A lone tryptophan marks this site, where it lies among leucines on an HTH deoR-type domain-containing protein from Enterobacteriaceae.

Here is the target: MYKSGRLSRLSGRQVTLLNITLAEPSKKYSTAGVAEALGVSDNTARNDLRTLARENLLTEISENDLKTVFKVSWDLN

And here is our starting design, a 79-residue minibinder: SDEEEEEIVEELKKKIDEIFPDENIKQVIYRLVRFLQKRKDSKKARKALREIKKILEKYDSSGDPTEVLKKVLDVIKKN

The two are predicted to dock like this:
């Protein structure tokens, strides 16, 4: 990966979210759980999660038709 | 070996503490280093840690800490 300069600067909140996810990398995170943890709206949490997923730092997982969660993209192995 | 890996990690922690004033970015890099320490393949882990060390050695205080973080994340994603 010769160029990661296209990766937009992560906001302080998005770095905080990354810290939360790296503290428990096997955990799956819901929008509502992240909204509560960060003290932000569901829309803001969703946007942050989707931003990190777009950058391949989190992976979006559909658990069923109505539930989407996120987890850290890389395996500890 | 575990001892070699621990030496590299200790050197990285000292360098991170010297370079970065921002606690959030420091914590992310510390967590990424712990991530590598937990890997089963210790040779891959040491290789990645040495790559991170090279990245930090090129960073100076006038550099953009976000760019350093992106480079470290790229190493993690590749290894």
């Amino acid at each position: 990966m010769y160029k990661s300069g296209r990766l937009s600067r992560l906001s302080g909140r998005q770095v905080t979210l990354l810290n939360i996810t790296l503290a428990e990398p096997s955990k799956k995170y819901s929008t509502a759980g992240v909204a509560e943890a960060l003290g932000v709206s569901d829309n803001t949490a969703r946007n942050d999660l989707r931003t990190l997923a777009r950058e391949n730092l989190l992976t979006e997982i559909s658990e069923n038709d109505l539930k989407t969660v996120f987890k850290v993209s890389w395996d500890l192995n | 070996s575990d001892e070699e890996e621990e030496e590299i990690v200790e050197e990285l922690k000292k360098k991170i503490d010297e370079i970065f004033p921002d606690e959030n970015i420091k914590q992310v890099i510390y967590r990424l280093v712990r991530f590598l320490q937990k890997r089963k393949d210790s040779k891959k882990a040491r290789k990645a840690l040495r790559e991170i060390k090279k990245i930090l050695e090129k960073y100076d205080s006038s550099g953009d800490p976000t760019e350093v973080l992106k480079k470290v994340l790229d190493v993690i994603k590749k290894n």

Every structure and binding effect we discuss is computed, and none is measured.

The binder's helix 2 runs along target Val15, Asn19 and Leu22 toward that tryptophan, Trp74. Helix 4 reaches from the target loop around Arg9 to Leu57 and Trp74. Each mutant is built on the running best and compared with it.

## Mutant 1: D2E+N24L+R31N+F35N

Binder Asn24 and Arg31 both hydrogen-bond to target Asn19, the former through backbone. Phe35 rests against target Pro25, Trp74 and Leu76, while Asp2 has no steady partner.

The mutant is a poorer predicted binder, with no reliable placement on the target. Losing an aromatic ring beside Trp74 may hurt, but we cannot separate the four substitutions.

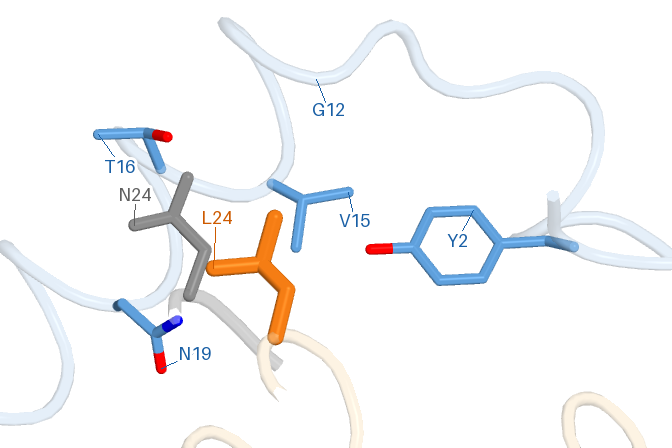
N24L near target Val15, Thr16 and Asn19, with the old side chain gray, the new one orange and target residues blue. These views use one predicted model apiece and draw its polar contacts as dashes; the discussion ignores those that don't recur across predictions.

## Mutant 2: L32F

Binder Leu32, in helix 2, fits against target Leu22 and Trp74. Phenylalanine keeps the position hydrophobic and adds bulk.

It underperforms in silico, and the complex is too uncertain to read. The space probably suits leucine better than a rigid ring.

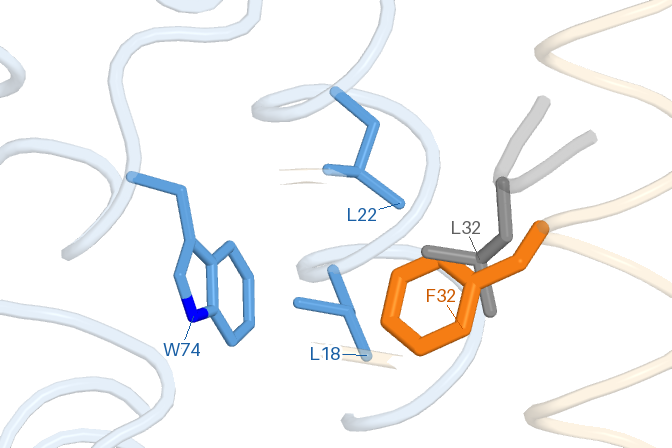
L32F beside target Leu18, Leu22 and Trp74.

## Mutant 3: T66I

In helix 4, Thr66 leans on target Arg9. Isoleucine keeps its branched shape and drops its hydroxyl.

Predicted affinity is essentially unchanged, so we keep the starting design. The binder shifts, and Ile66 touches target Ser8, Arg9 and Leu10. Binder Glu67 gains a salt bridge to Arg9, but Lys70 brings a like charge near that arginine, and Leu73 leaves target Leu57. Gains and losses plausibly cancel.

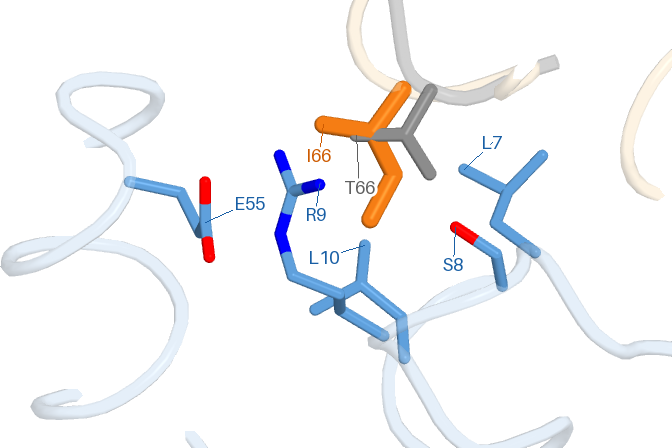
T66I near target Ser8, Arg9 and Leu10, with the old binder laid onto the new pose.

## Mutant 4: L32Y+K78F

We return to binder Leu32, against target Leu22 and Trp74, and also replace Lys78, which makes no lasting contact.

This pair is expected to reduce affinity, and no dependable complex emerges. Tyrosine is not tested alone, but the result echoes phenylalanine and suggests that rings fit position 32 badly.

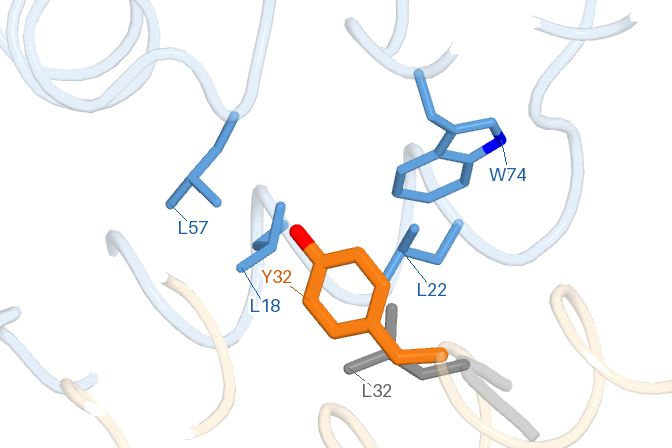
L32Y among target Leu18, Leu22, Leu57 and Trp74.

## Mutant 5: K70V

Lys70, in helix 4, lies against target Leu7 and hydrogen-bonds to its backbone. Valine is shorter, uncharged and unable to make that bond.

The mutant is a far better predicted binder and becomes the running best. Val70 nestles against target Leu7, Arg9 and Leu10. Binder Leu69 now also reaches Leu10, and Lys77 touches target Asn56. A compact hydrophobic group likely suits this leucine-bearing loop, and removing a positive charge near Arg9 may help too.

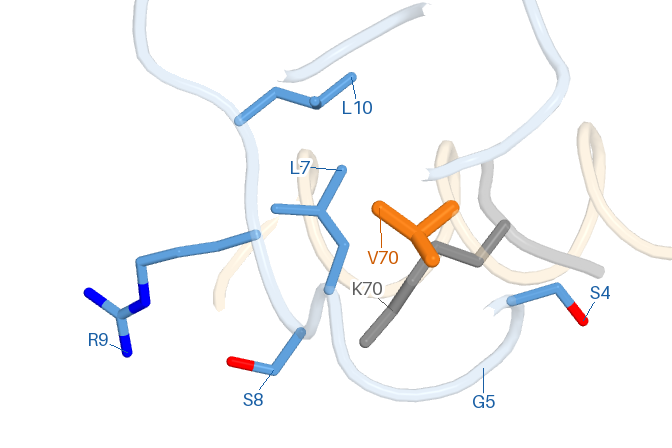
K70V beside target Leu7, Arg9 and Leu10.

## Mutant 6: D64S+L69H+L73Q+I76L

Binder loop residue Asp64 forms a salt bridge with target Arg9. Along helix 4, Leu69 touches target Leu10 and Val15, Leu73 meets target Leu57, and Ile76 meets target Trp74.

The combination underperforms badly in silico, leaving no trustworthy pose. It removes a charge pair and makes two hydrophobic contacts polar, and either change could be costly.

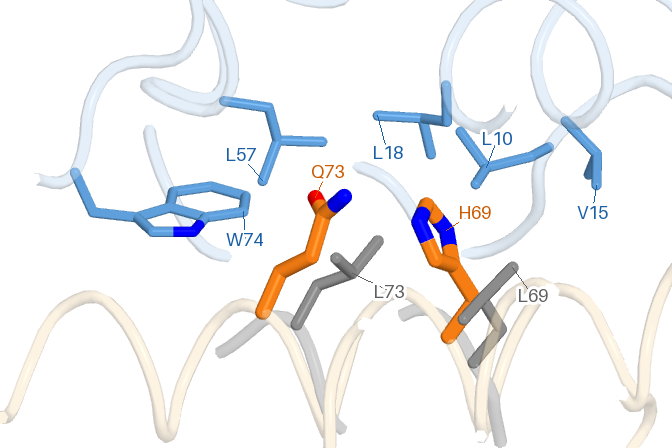
L73Q and L69H laid onto the earlier pose, near target Leu10, Val15 and Leu57.

## Mutant 7: N24R+F35M+T66P+D74V

Binder Asn24 hydrogen-bonds to target Thr16 and Asn19, and Phe35 covers the patch around target Trp74. Thr66 now bonds to the backbone of target Leu10. Binder Asp74 has no regular partner.

We get a much poorer predicted binder that cannot be placed with confidence. Proline removes the hydroxyl at 66 and arginine may crowd position 24, though the blame cannot be assigned.

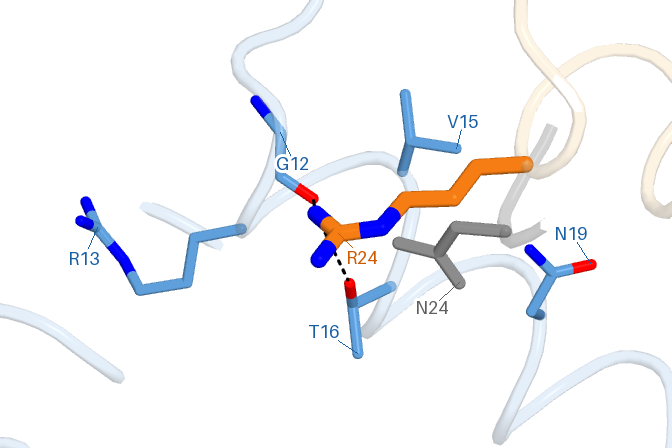
N24R near target Arg13, Thr16 and Asn19.

## Mutant 8: R39M+T66I+V70K+K77R

Binder Thr66 and Val70 both contact target Arg9 and Leu10. Lys77 bonds to the backbone of target Glu55, and loop residue Arg39 grazes target Asp75 and Leu76.

These substitutions are expected to reduce affinity sharply, and the pose is unresolved. The return of lysine at 70 is the natural suspect, since the opposite substitution alone helps so much.

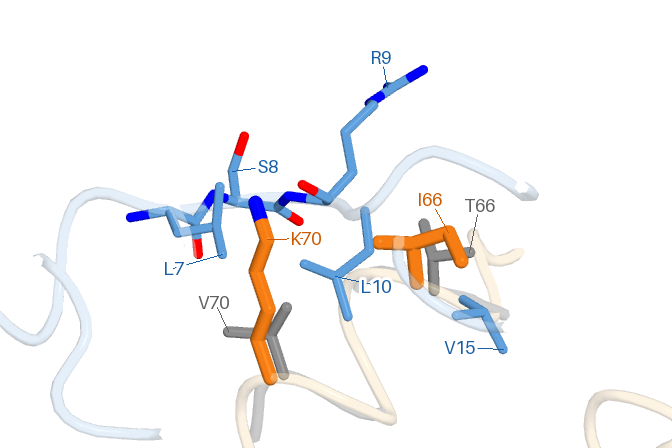
V70K and T66I laid onto the earlier pose, beside target Leu7, Arg9 and Leu10.

## Mutant 9: K40L+T66L

Binder Lys40 sits in a loop without steady target contact. Thr66 lies against target Arg9 and Leu10 and bonds to the latter's backbone.

In silico, the pair underperforms by a wide margin and yields no clear complex. The lost hydroxyl seems an incomplete explanation, because isoleucine is tolerated in the starting design. Position 66 may prefer branching close to the backbone, although K40L could contribute.

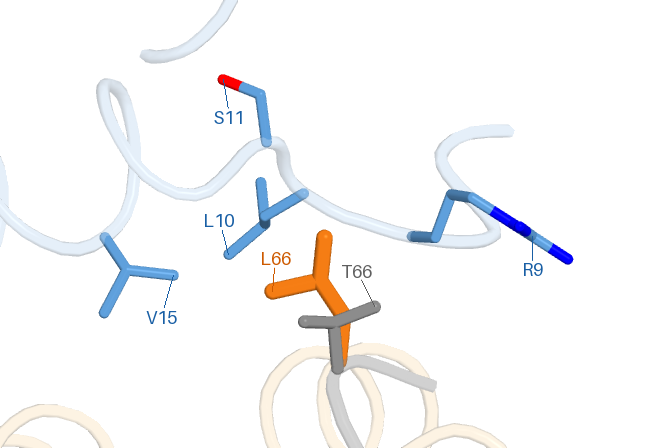
T66L laid onto the earlier pose, near target Arg9, Leu10 and Ser11.

## Mutant 10: K54E

Here we reverse a charge in helix 3, where Lys54 has no consistent contact with the target.

The result is a poorer predicted binder. Glu54 finds no partner either. Binder Val28 gains target Leu18, but Leu69 and Val70 lose target Leu10, and Val70 also loses Arg9. The effect looks indirect, and contacts at 54 do not explain it.

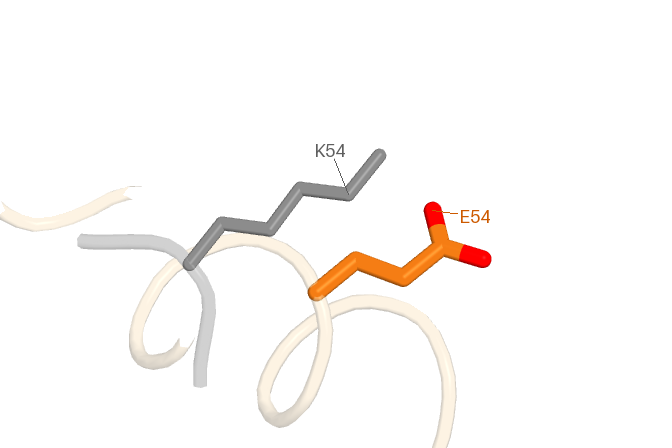
K54E, with no target residue close enough to draw.

## Mutant 11: R31N+R39M

Binder Arg31 hydrogen-bonds to target Asn19 while lying across Leu22 and Ala23. Arg39 only brushes target Asp75 and Leu76.

This mutant underperforms in silico. Asn31 keeps Asn19 and Leu22 but misses Ala23, and Met39 stays peripheral. Binder Asn24 loses a bond to Asn19, while Thr66 and Leu69 lose their packing with target Leu10. Position 31 may need a longer side chain, though R31N is never tested alone.

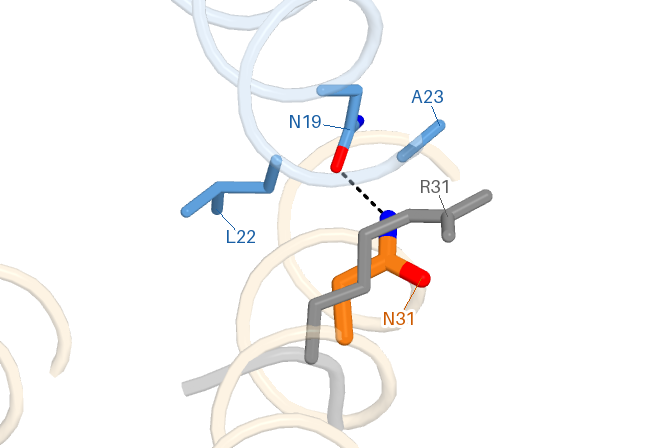
R31N beside target Asn19, Leu22 and Ala23.

## Mutant 12: R39E+D64E+V70Y+I76L

Binder Asp64 pairs with target Arg9, and Val70 sits against the same loop. Ile76 touches target Trp74, and Arg39 is at the fringe.

Together, the substitutions are expected to reduce affinity greatly. Tyr70 bonds to the backbone of target Arg9 and Leu10, but Glu64 makes no salt bridge, and binder Thr66 and Leu69 lose packing against that loop. Binder Leu76 keeps Trp74, and Glu39 remains marginal. The bulky tyrosine may win its hydrogen bonds at its neighbors' expense.

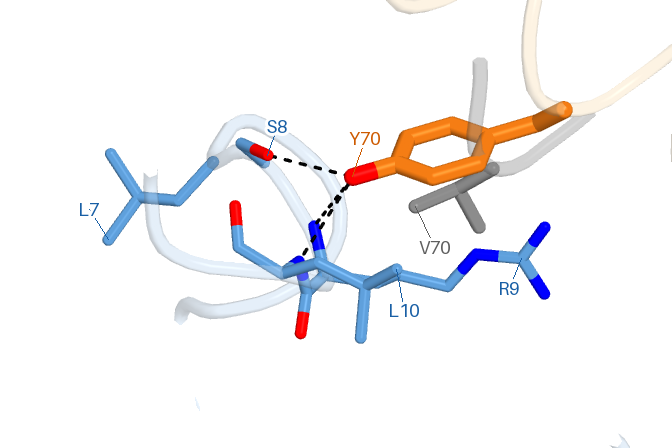
V70Y beside target Leu7, Ser8, Arg9 and Leu10.

## Mutant 13: G63D+L73F

Leu73, in helix 4, touches target Leu57, while binder loop residue Gly63 has no steady partner.

This mutant outperforms the running best in silico, and we carry both substitutions forward. Phe73 spans target Leu57, Val72 and Trp74, while Asp63 stays unengaged. The pose shifts, bringing binder Gln27 and Val28 against target Asn19 and Leu18, respectively. Binder Asp64 trades its salt bridge for contact with target Ser8, and Thr66 and Leu69 give up some packing against that loop. The ring probably fills space that leucine leaves open, though G63D may contribute.

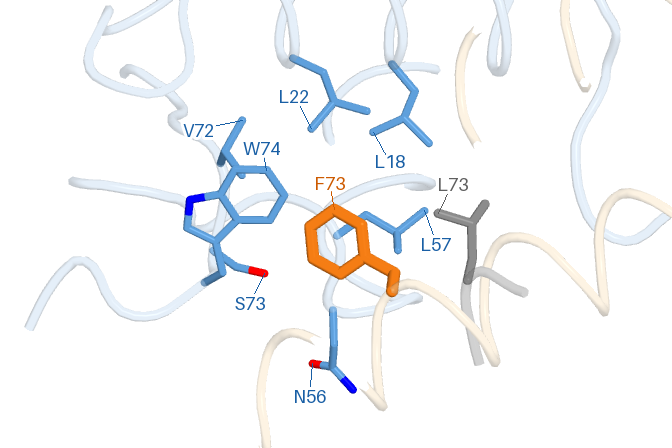
L73F among target Leu22, Leu57, Val72 and Trp74.

## Mutant 14: E67R+L69A

In the new running best, binder Glu67 forms a salt bridge with target Arg9, and Leu69 touches target Val15.

The mutant is a far poorer predicted binder, with no convincing placement. Arginine likely turns attraction into repulsion, and alanine removes hydrophobic bulk. Either or both could matter.

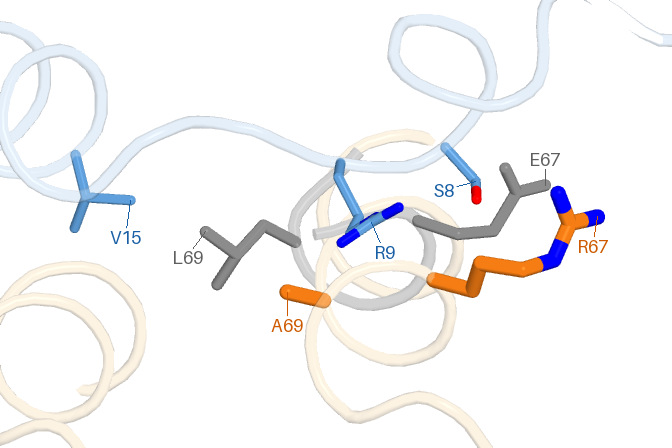
E67R and L69A near target Ser8, Arg9 and Val15.

## Mutant 15: R31K+V72I

Binder Arg31 bonds to target Asn19 and covers Leu22 and Ala23. The binder's own Val72, in helix 4, makes no lasting target contact.

The pair is expected to enhance affinity, and both join the running best. Lys31 keeps arginine's partners, and Ile72 gains none. Binder Gln27 and Lys77 actually lose contact with target Asn19 and Ser73, respectively. Lysine evidently has enough reach, but the contacts do not account for the improvement.

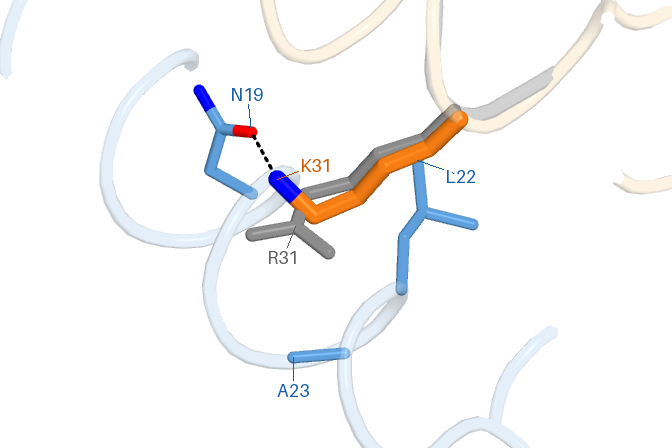
R31K beside target Asn19, Leu22 and Ala23.

## Mutant 16: N24Q+K58E+T66I+L69V

Binder Asn24 hydrogen-bonds to target Gly12, Thr16 and Asn19, and Thr66 to the backbone of target Arg9 and Leu10. Leu69 touches target Val15, while Lys58, in helix 3, has no stable partner.

We get a better predicted binder, and all four are kept. Gln24 bonds only to Asn19, Ile66 rests against Arg9 and Leu10, and Val69 just skims target Leu18 and Leu57. Binder Asp64 regains its salt bridge to Arg9, while Glu67 and Val70 lose packing there. The restored charge pair may offset the lost hydrogen bonds, but no single substitution earns the credit.

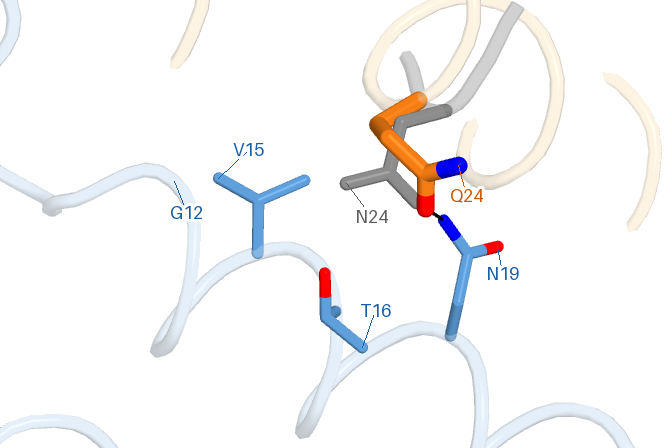
N24Q near target Gly12, Val15, Thr16 and Asn19.

## Mutant 17: K44R

Lys44, in helix 3, has no steady target contact, and arginine preserves its charge.

The mutant performs about equally in silico, so the running best stands. Arg44 also finds no partner, which fits a conservative change outside the interface.

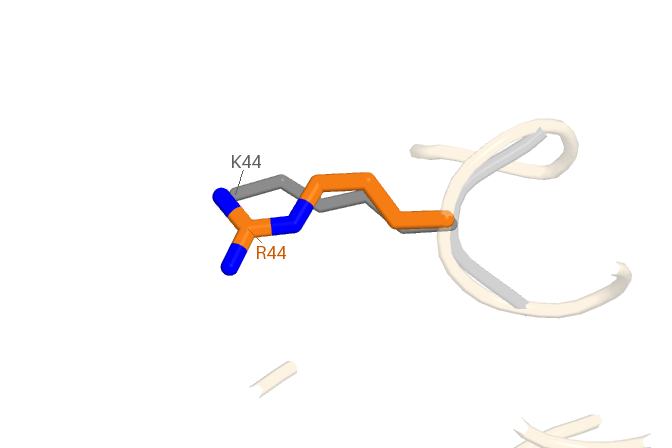
K44R, with no target residue near enough to show.

## What the predictions favor

The overall best is mutant 16, a far better predicted binder than the start, with a confidently modelled interface. It carries N24Q+R31K+K58E+G63D+T66I+L69V+K70V+V72I+L73F.

Its sequence is: SDEEEEEIVEELKKKIDEIFPDEQIKQVIYKLVRFLQKRKDSKKARKALREIKKILEEYDSSDDPIEVVVKIFDVIKKN

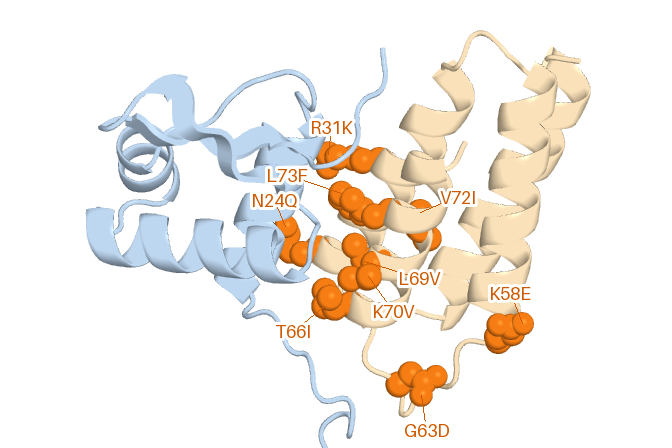
The final complex, with the target pale blue, the binder pale orange and side chains that differ from the start as orange spheres.

Around target Trp74, Leu22 and Leu57, the predictions favor a hydrophobic cluster of binder Leu32, Phe35, Phe73 and Ile76. Shape appears to matter: a ring suits 73 but is best avoided at 32. Mutants that make this cluster polar fare poorly.

At target Asn19, they favor hydrogen bonds from an amide at binder position 24 and a long lysine or arginine at 31, with Ile25 and Val28 packing along the same target helix.

At the loop around target Arg9, they favor binder Asp64 and Glu67 as acidic partners, with isoleucine or threonine at 66. Valine in place of lysine at 70 is the clearest isolated gain, even though it is not among the final design's steady contacts. Most other preferences are inferred from combined substitutions and are less certain. Facing this loop, the predictions favor keeping hydrophobic side chains compact, and avoiding a bulky ring at 70 or a positive charge at 67 or 70.